# Binding a Carrier Domain with a Three-Helix Minibinder: A Worked Example

The target, a carrier domain-containing protein from Hyphomicrobiales: METFELLKSTIVEISDVDPSEIAPDSKLVDMNLVSLDYVSIQVAVKRKYGIQIDLGELEKQNLVTINDFANYISTLRQ

The starting binder, a minibinder of 78 residues: SNSSESINDFLLKLLELVEDFVENNDEDDEDLEEDFEKILERFVEEYADDEDLVKFLESEKEDIIKYAKRRKRKKRKR

Predicted complex (target, then binder):
């Protein structure tokens, strides 16, 4: 939940996506995020949790939903 | 491997370039695109030795410009 809220708030800040359309089961492709959006998320995650997402590895994960992304980040925090 | 670290560093510098450009320019979206393309060309020249990075930028150019336009709109609404 905490990581999902970070992702949601970051996406709302950097994009035109309506907050009501952002749920855990929302698909990342439907957010229309570009590479720089993922860099902005990387910055937010590093600021909050002190970890740096490897964007090359992220691409290999083939994440589908925002919840998948949040779980991936939580795995990195362990 | 150092290659994933260099693309991450490149993307972070690119994000800083975009945010700085958006903050310091009052141009309309059409003028913004033309001016930003020139800035991107100079930025790419610093990394011209890396053919994979140059190819990445070529594929991302339109999305980078789209990101810059979206960020400018978000900052102006504040």
């Amino acid at each position: 939940m905490e990581t999902f809220e970070l992702l949601k708030s970051t996406i709302v800040e950097i994009s035109d996506v309506d907050p009501s359309e952002i749920a855990p089961d929302s698909k990342l492709v439907d957010m229309n995020l570009v590479s720089l959006d993922y860099v902005s998320i990387q910055v937010a995650v590093k600021r909050k949790y002190g970890i740096q997402i490897d964007l090359g590895e992220l691409e290999k994960q083939n994440l589908v939903t925002i919840n998948d992304f949040a779980n991936y980040i939580s795995t990195l925090r362990q | 491997s150092n290659s994933s670290e260099s693309i991450n560093d490149f993307l972070l510098k690119l994000l800083e370039l975009v945010e700085d450009f958006v903050e310091n320019n009052d141009e309309d979206d059409e003028d913004l695109e033309e001016d930003f393309e020139k800035i991107l060309e100079r930025f790419v020249e610093e990394y011209a030795d890396d053919e994979d990075l140059v190819k990445f930028l070529e594929s991302e150019k339109e999305d980078i410009i789209k990101y810059a336009k979206r960020r400018k709109r978000k900052k102006r609404k504040r």

Carrier domains are best known for ferrying chemical intermediates on a flexible phosphopantetheine arm. The site on this one had a greasy center, formed by the target's V34, L36, V39 and V43, with polar S35, S40 and Q42 among them. On one side lay a stretch from V12 to D16, where E13 and D16, along with nearby D37, supplied negative charge. On another lay the segment from Q52 to G56.

The starting binder met this surface with its first and third helices. From helix 1, L11, L12 and L15 packed against the target's V39, and L14 against its L36. From helix 3, I64 and Y67 covered hydrophobic residues, E60 hydrogen-bonded to S35, and R70, R73 and K74 reached the V12 to D16 stretch and D37.

Every structure and every verdict on binding below was computed; nothing was measured in a laboratory. Each mutant was compared with the working design, the best found up to that point.

## 1. Positions 8, 70 and 73

The first mutant carried N to K at position 8, R to Y at position 70 and R to D at position 73. The result was a large predicted loss, and the starting binder remained the working design. N8 had only grazed the target's Q42, Q52 and L55. R70 had done far more: a hydrogen bond to the backbone of I14, packing on S15 and D16, and a salt bridge with D37. R73 had paired with D16. The mutant's pose was too uncertain to show new contacts. A likely contributor was charge, since D73 would place a negative group near the target's negative D16.

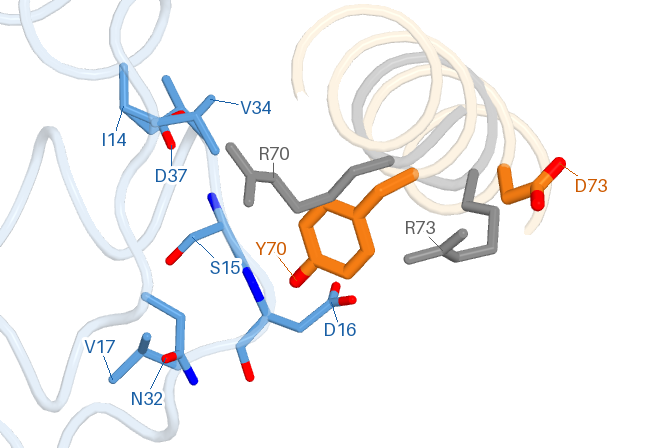
R to Y at position 70 and R to D at position 73, laid onto the earlier design's pose, with the old side chains in gray, the new ones in orange and target residues including I14, D16 and D37 in blue. Here and below, any dashes link polar atoms that lie close in one sampled model; the description keeps to bonds found in a majority of the models.

## 2. Positions 15 and 71

Next came L to Q at position 15 in helix 1 and R to L at position 71 in helix 3. Predicted binding was essentially unchanged, and the working design stayed as it was. Q15 still packed on the target's V39, as L15 had, and added a hydrogen bond to S40. L71 lost the light touch that R71 had made on E13 and I14. Elsewhere, N8 gained a hydrogen bond to the backbone of L55, while R70 no longer packed on D16. Glutamine probably suited this spot because it could cover V39 and still offer a polar group to S40.

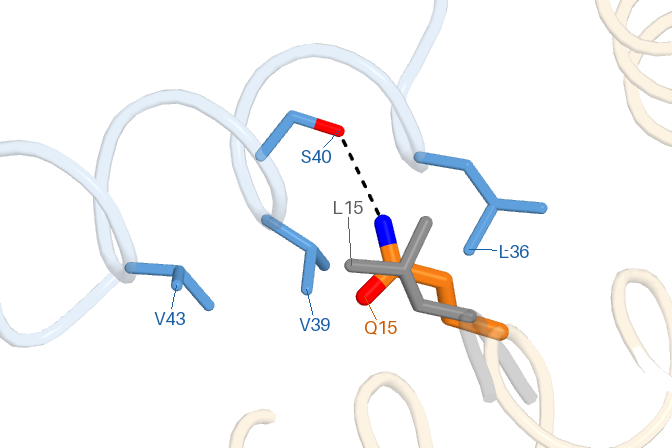
L to Q at position 15, near the target's L36, V39, S40 and V43.

## 3. Positions 14, 73 and 74

This mutant combined L to Y at position 14, R to A at position 73 and K to M at position 74. It scored below the working design, a plain predicted loss, and was not kept. In the working design, L14 packed on the target's L36, R73 formed a salt bridge with D16, and K74 hydrogen-bonded to the backbone of V12 and S15. No reliable pose emerged for the mutant. Alanine and methionine are both uncharged, so the loss of positive charge beside D16 may have mattered, though the three replacements cannot be separated.

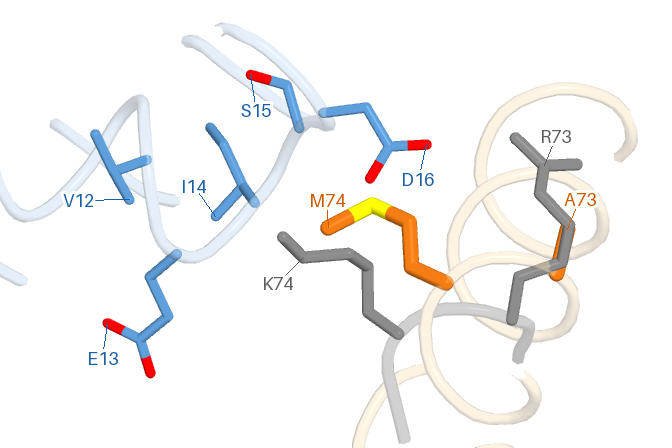
K to M at position 74 and R to A at position 73, near the target's V12, E13, S15 and D16.

## 4. Positions 8, 14 and 71

The replacements here were N to V at position 8, L to K at position 14 and R to K at position 71. Predicted binding was greatly reduced, and the working design did not change. N8 and R71 had made only slight contact, the first with the target's Q42, Q52 and L55, the second with E13 and I14. L14 had packed on L36. The new arrangement could not be modelled with confidence. A charged lysine is a poor match for greasy L36, which may explain part of the loss.

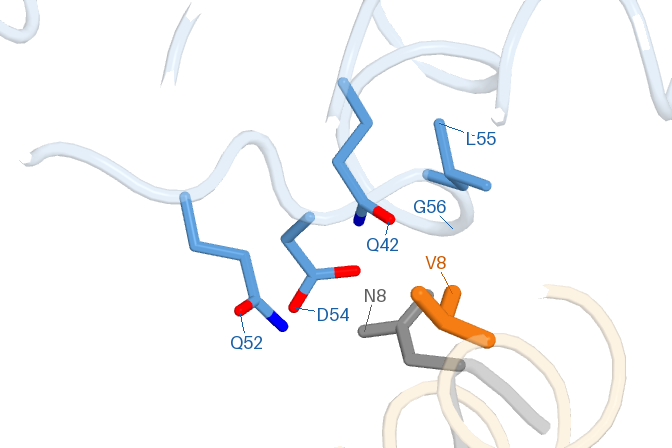
N to V at position 8, laid onto the earlier design's pose, near the target's Q42, Q52, D54 and L55.

## 5. Positions 18, 70 and 73

V to M at position 18 in helix 1 was joined by R to M at position 70 and R to E at position 73 in helix 3. A large predicted loss followed, so the working design was retained. V18 had only brushed the target's L36. The two arginines had supplied the salt bridges to D37 and D16, and R70 also the hydrogen bond to the backbone of I14. The mutant's interface could not be read reliably. Methionine cannot form a salt bridge, and glutamate would tend to repel D16, so the altered charge was a plausible cause.

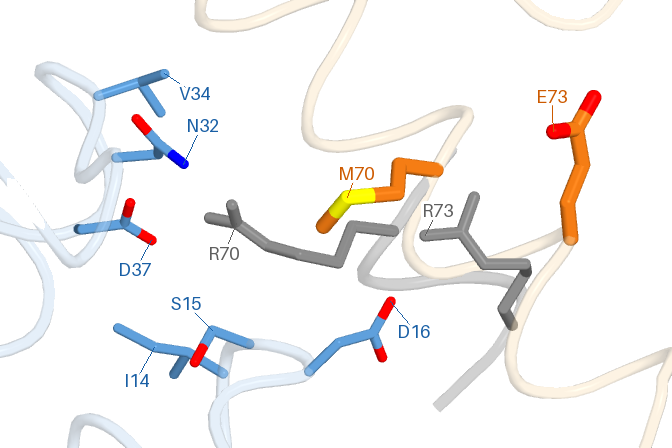
R to M at position 70 and R to E at position 73, near the target's I14, D16, N32 and D37.

## 6. Positions 8, 29 and 78

This mutant had N to Q at position 8, D to E at position 29 and R to Q at position 78. It brought a predicted gain and became the working design. Q8 formed a hydrogen bond with the target's D54, where N8 had made only glancing contacts. Positions 29 and 78, both in loops, touched nothing on the target before or after. R71, though unaltered, now hydrogen-bonded to the backbone of E13 and packed on I14. Glutamine's longer side chain may have helped it reach D54, but the gain belongs to the combination.

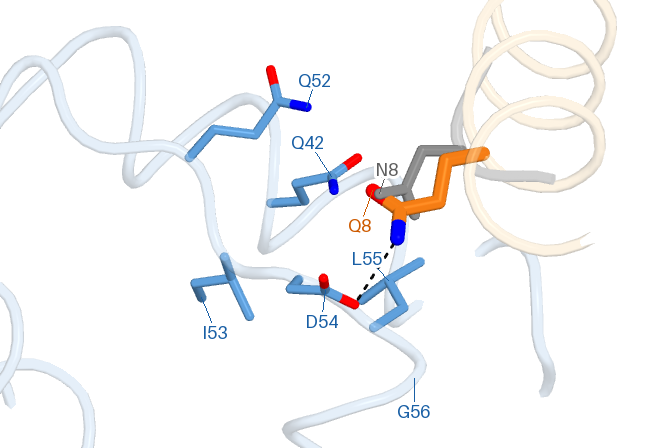
N to Q at position 8, near the target's Q42, Q52, D54 and L55.

## 7. Positions 12 and 75

L to Q at position 12 in helix 1 was paired with K to L at position 75 in helix 3. The predictions put this mutant level with the working design, which was kept. L12 had lain lightly against the target's V39, Q42 and V43, whereas Q12 hydrogen-bonded to Q42. Position 75 had no steady contact in either version. The polar swap was apparently tolerated, perhaps because one amide side chain can pair well with another.

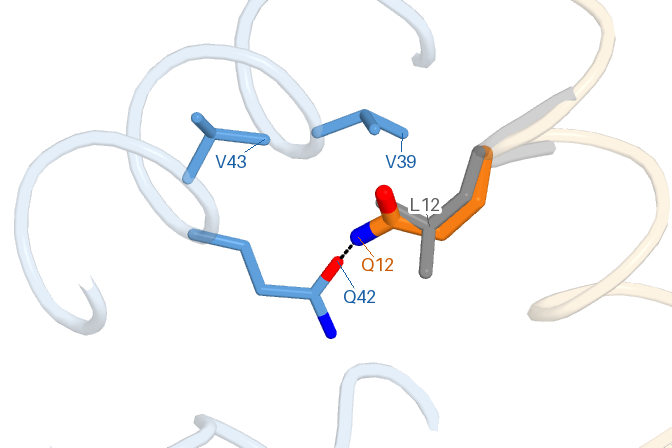
L to Q at position 12, near the target's V39, Q42 and V43.

## 8. Positions 17, 32, 42 and 67

Four replacements came together: L to V at position 17, L to M at position 32, R to K at position 42 and Y to F at position 67. Predicted binding improved, and the mutant became the working design. Only position 67 faced the target. F67 kept the packing of Y67 on V34, L36 and D37 but, having no hydroxyl, lost the hydrogen bond to S40. Meanwhile Q8 came to pack on L55, and L11 on L36. The contacts do not show which replacement deserved the credit; they suggest only that the hydrogen bond to S40 was dispensable here.

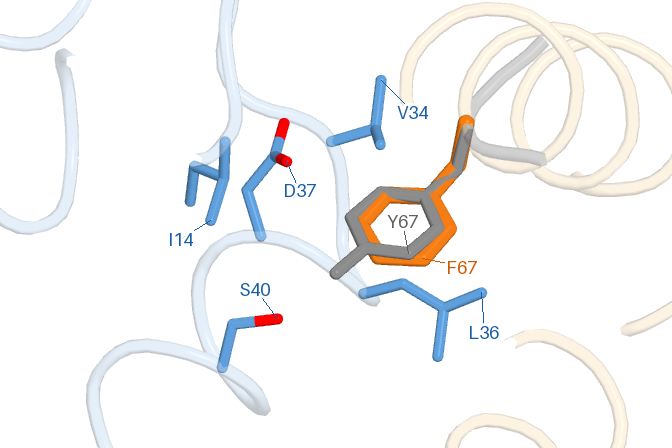
Y to F at position 67, near the target's V34, L36, D37 and S40.

## 9. Positions 15, 16 and 24

All three replacements lay in helix 1: L to W at position 15, E to P at position 16 and N to K at position 24. This mutant scored above the working design and took its place. L15 had packed on the target's V39 alone. W15 covered L36, V39, S40 and V43, and hydrogen-bonded to S40. Positions 16 and 24 made no steady contact in either version. L11 shifted slightly, gaining S35 and losing V39. Tryptophan's large aromatic surface, with its one polar group, plausibly fitted this mostly greasy patch, though the other two replacements may have contributed.

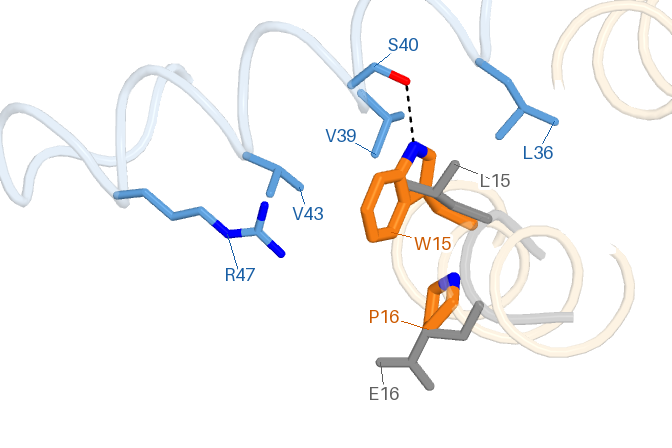
L to W at position 15 and E to P at position 16, near the target's L36, V39, S40 and V43.

## 10. Positions 14, 60 and 70

Here L to Y at position 14 accompanied E to A at position 60 and R to L at position 70. Predicted binding fell sharply, and the working design stood. At stake were L14's packing on the target's L36, E60's hydrogen bond to S35, and R70's hydrogen bond to the backbone of I14 and salt bridge with D37. The model gave no dependable view of what replaced them. Neither alanine nor leucine could restore the polar contacts at positions 60 and 70, a probable part of the loss.

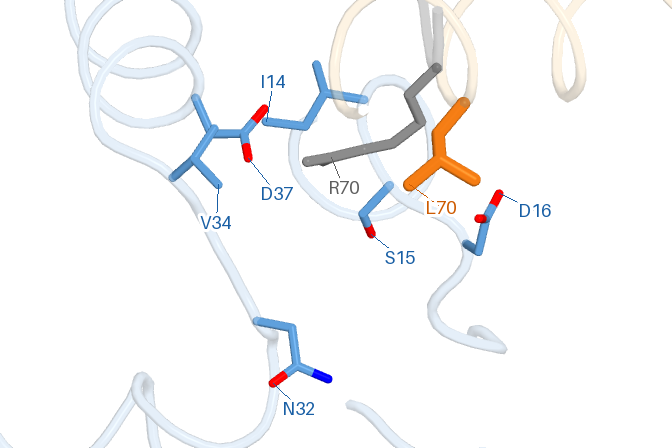
R to L at position 70, laid onto the earlier design's pose, near the target's I14, D16, N32 and D37.

## 11. Positions 12 and 19

L to Q at position 12 appeared again, this time with E to M at position 19, also in helix 1. The outcome was a predicted gain, and the mutant became the working design. Q12 once more hydrogen-bonded to the target's Q42, in place of L12's faint contacts with V39, Q42 and Q52. Position 19 had no steady contact with the target, while R70 gained a hydrogen bond to the backbone of N32. The same replacement at position 12 had been neutral in an earlier background with a different partner, and the contacts do not settle why the result differed.

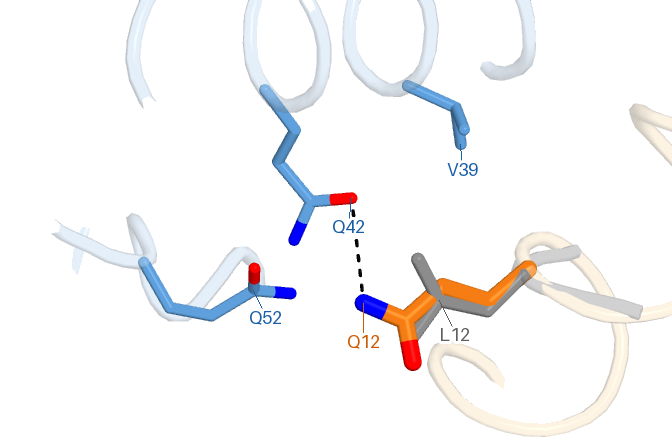
L to Q at position 12, near the target's V39, Q42 and Q52.

## 12. Positions 15 and 31

W to L at position 15 was combined with D to E at position 31 in helix 2. This gave a plain predicted loss, and the working design was kept. L15 packed only on the target's V39, giving up W15's contacts with L36 and V43 and its packing on and hydrogen bond to S40. L11 regained V39, evidently not enough to compensate. Position 31 touched nothing before or after, so the smaller side chain at position 15 was the likelier cause.

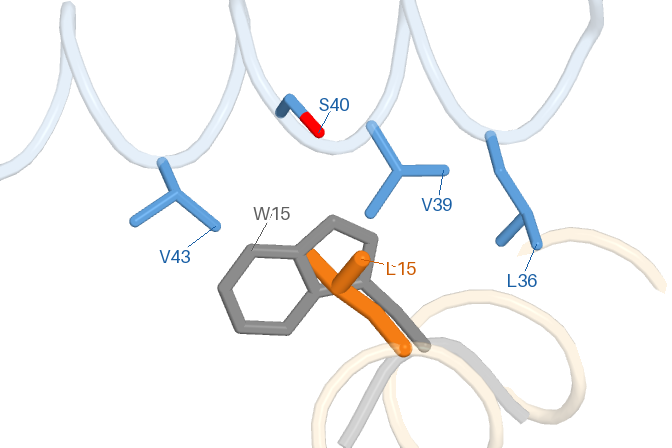
W to L at position 15, near the target's L36, V39, S40 and V43.

## 13. Positions 11, 15, 70 and 71

This mutant carried L to F at position 11, W to F at position 15, and R to K at both 70 and 71. The predicted loss was large, and the working design was unchanged. Yet much of the interface survived. F11 packed on the target's S35 and L36 as L11 had, and F15 kept all of W15's packing but not its hydrogen bond to S40. K70 held the salt bridge with D37 but hydrogen-bonded to the backbone of I14 instead of N32. K71 still made only light contact, and L14 lost its packing on L36. These modest changes do not fully explain so large a drop.

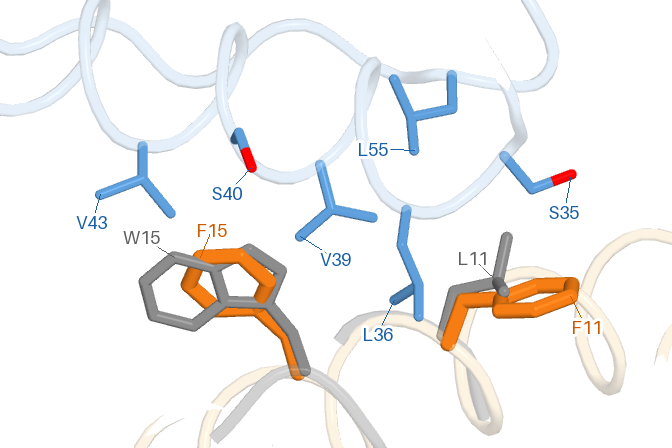
W to F at position 15 and L to F at position 11, near the target's S35, L36, V39, S40 and V43.

## 14. Positions 11, 56, 70 and 73

The replacements were L to Y at position 11, F to L at position 56, R to E at position 70 and R to K at position 73. Predicted binding was heavily reduced, leaving the working design in place. L11 had packed on the target's S35 and L36, F56 had skimmed S35, and R70 and R73 had formed salt bridges with D37 and D16. The mutant's pose was not trustworthy. Glutamate at position 70 would set like charges against each other at D37, a reasonable partial explanation.

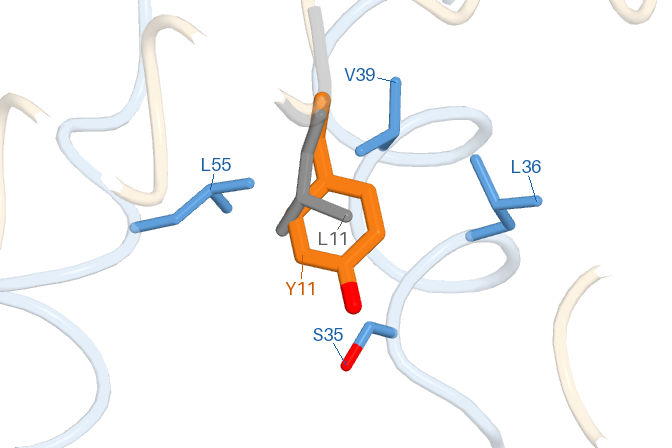
L to Y at position 11, near the target's S35, L36, V39 and L55.

## 15. Positions 15 and 23

W to L at position 15 returned, now with E to K at position 23 in helix 1. The mutant scored below the working design, by a plain margin, and was set aside. Again L15 packed on the target's V39 alone, and again L11 picked up V39. R71 also gained packing on I14. Position 23 had no steady contact in either version. The smaller contact area of leucine remained the simplest explanation.

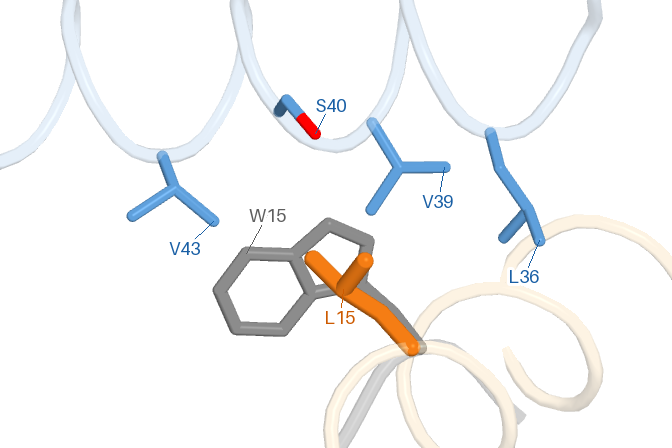
W to L at position 15, near the target's L36, V39, S40 and V43.

## 16. Positions 8, 15 and 46

Q to N at position 8, W to L at position 15 and E to N at position 46 made up this mutant. Predicted binding was reduced, again plainly, and the working design carried on. N8 still packed on the target's L55 but lost Q8's hydrogen bonds to Q42 and to the backbone of L55. L15 packed only on V39. L11 exchanged S35 for V39, and position 46 in helix 2 remained clear of the target. Asparagine's shorter side chain may have added to the cost of losing tryptophan, but the two effects cannot be separated.

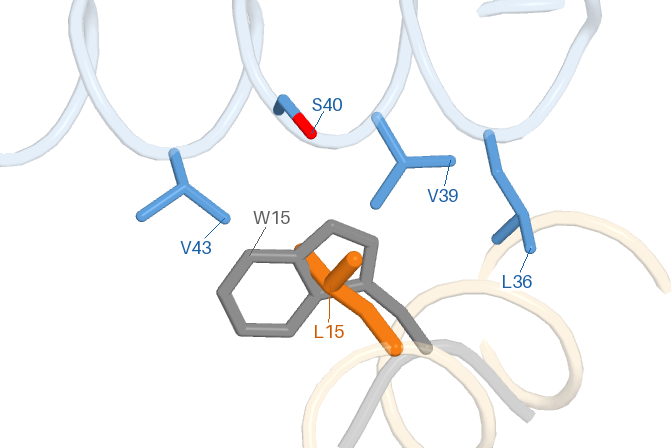
W to L at position 15, near the target's L36, V39, S40 and V43.

## 17. Positions 60, 64 and 74

Three helix 3 residues were replaced: E to H at position 60, I to H at position 64 and K to E at position 74. The result was a large predicted loss, and the working design remained. H60 lost the hydrogen bond to the target's S35 and made no steady contact. H64 still packed on L36, as I64 had. E74 packed on E13 and lost K74's hydrogen bonds to the backbone of V12 and S15. Placing glutamate against glutamate was probably unfavorable.

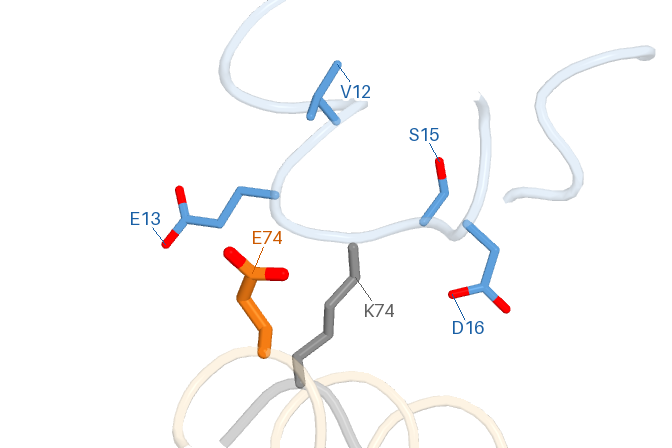
K to E at position 74, near the target's V12, E13, S15 and D16.

## 18. Positions 8, 14, 63 and 67

This mutant combined Q to L at position 8, L to Q at position 14, D to S at position 63 and F to I at position 67. Predicted binding dropped by a large margin, and the working design was retained. Q8 had bonded to the target's Q42 and the backbone of L55, and packed on L55. L14 had packed on L36, D63 on V34, and F67 on V34, L36 and D37. None of the replacements could be placed with confidence. Polar glutamine facing greasy L36 may have been one fault among several.

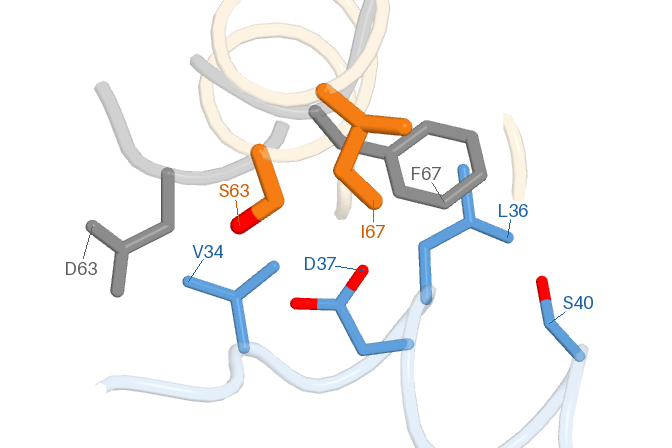
F to I at position 67 and D to S at position 63, near the target's V34, L36, D37 and S40.

## 19. Positions 18, 66 and 71

V to G at position 18 was joined by K to M at position 66 and R to Q at position 71. A large predicted loss resulted, and the working design stayed. All three original residues had made only slight contacts: V18 with the target's L36, K66 with N32 and V34, and R71 with E13, I14 and S40. Those contacts alone do not explain the size of the drop, and the mutant's pose was unreliable. Glycine's flexibility may have loosened helix 1.

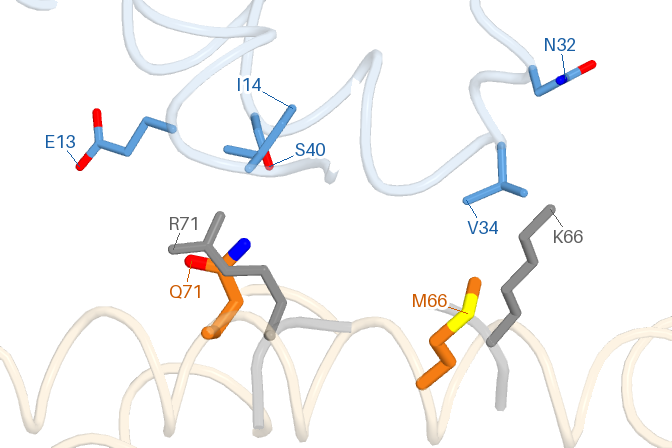
R to Q at position 71 and K to M at position 66, near the target's E13, I14, N32, V34 and S40.

## The final design

The best design overall was the mutant with Q12 and M19, which scored far above the starting binder and had a confidently predicted interface: SNSSESIQDFLQKLWPVVMDFVEKNDEDEEDMEEDFEKILEKFVEEYADDEDLVKFLESEKEDIIKFAKRRKRKKRKQ

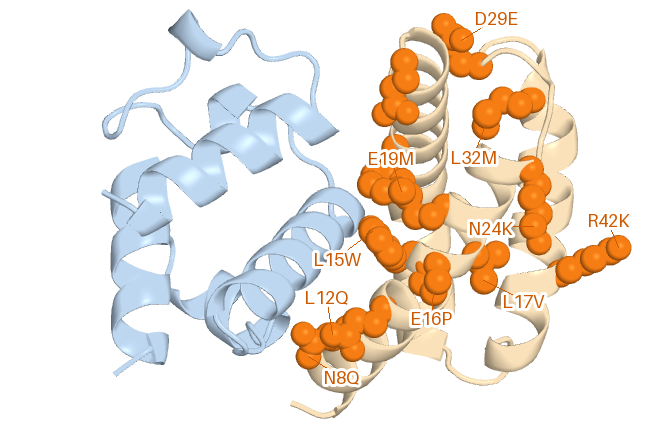
The whole final complex, with the target in pale blue, the binder in pale orange and the side chains that differ from the start as orange spheres.

## What this target wants from a binder

The predictions favored a greasy center with a polar and charged rim. At position 15, a large aromatic side chain looked best: W arrived with a gain, and every return to L, each time with different partners, came with a loss. Leucine at 11 and 14 suited the target's L36, and all the replacements there appeared in losing mutants. At position 67, an aromatic side chain served well, with F doing without the hydroxyl of Y.

Glutamine was favored at positions 8 and 12, where it could hydrogen-bond around the target's Q42 and the D54 to L55 segment. The evidence at 12 was mixed, one neutral result and one gain.

On helix 3, the predictions favored arginine at 70 and 73, facing the target's D37 and D16, and lysine at 74, near V12 to S15. Negative replacements there are best avoided, and neutral ones also fared badly. Even lysine at 70 or 73 appeared only in losing mutants, though always with other replacements. E60, D63 and I64 are sensibly kept for the same reason: their replacements came only in losing groups. Position 71 was less clear, since leucine there was once neutral.

Because nearly every mutant combined several replacements, these are preferences drawn from predictions, and single replacements would be the natural way to test them.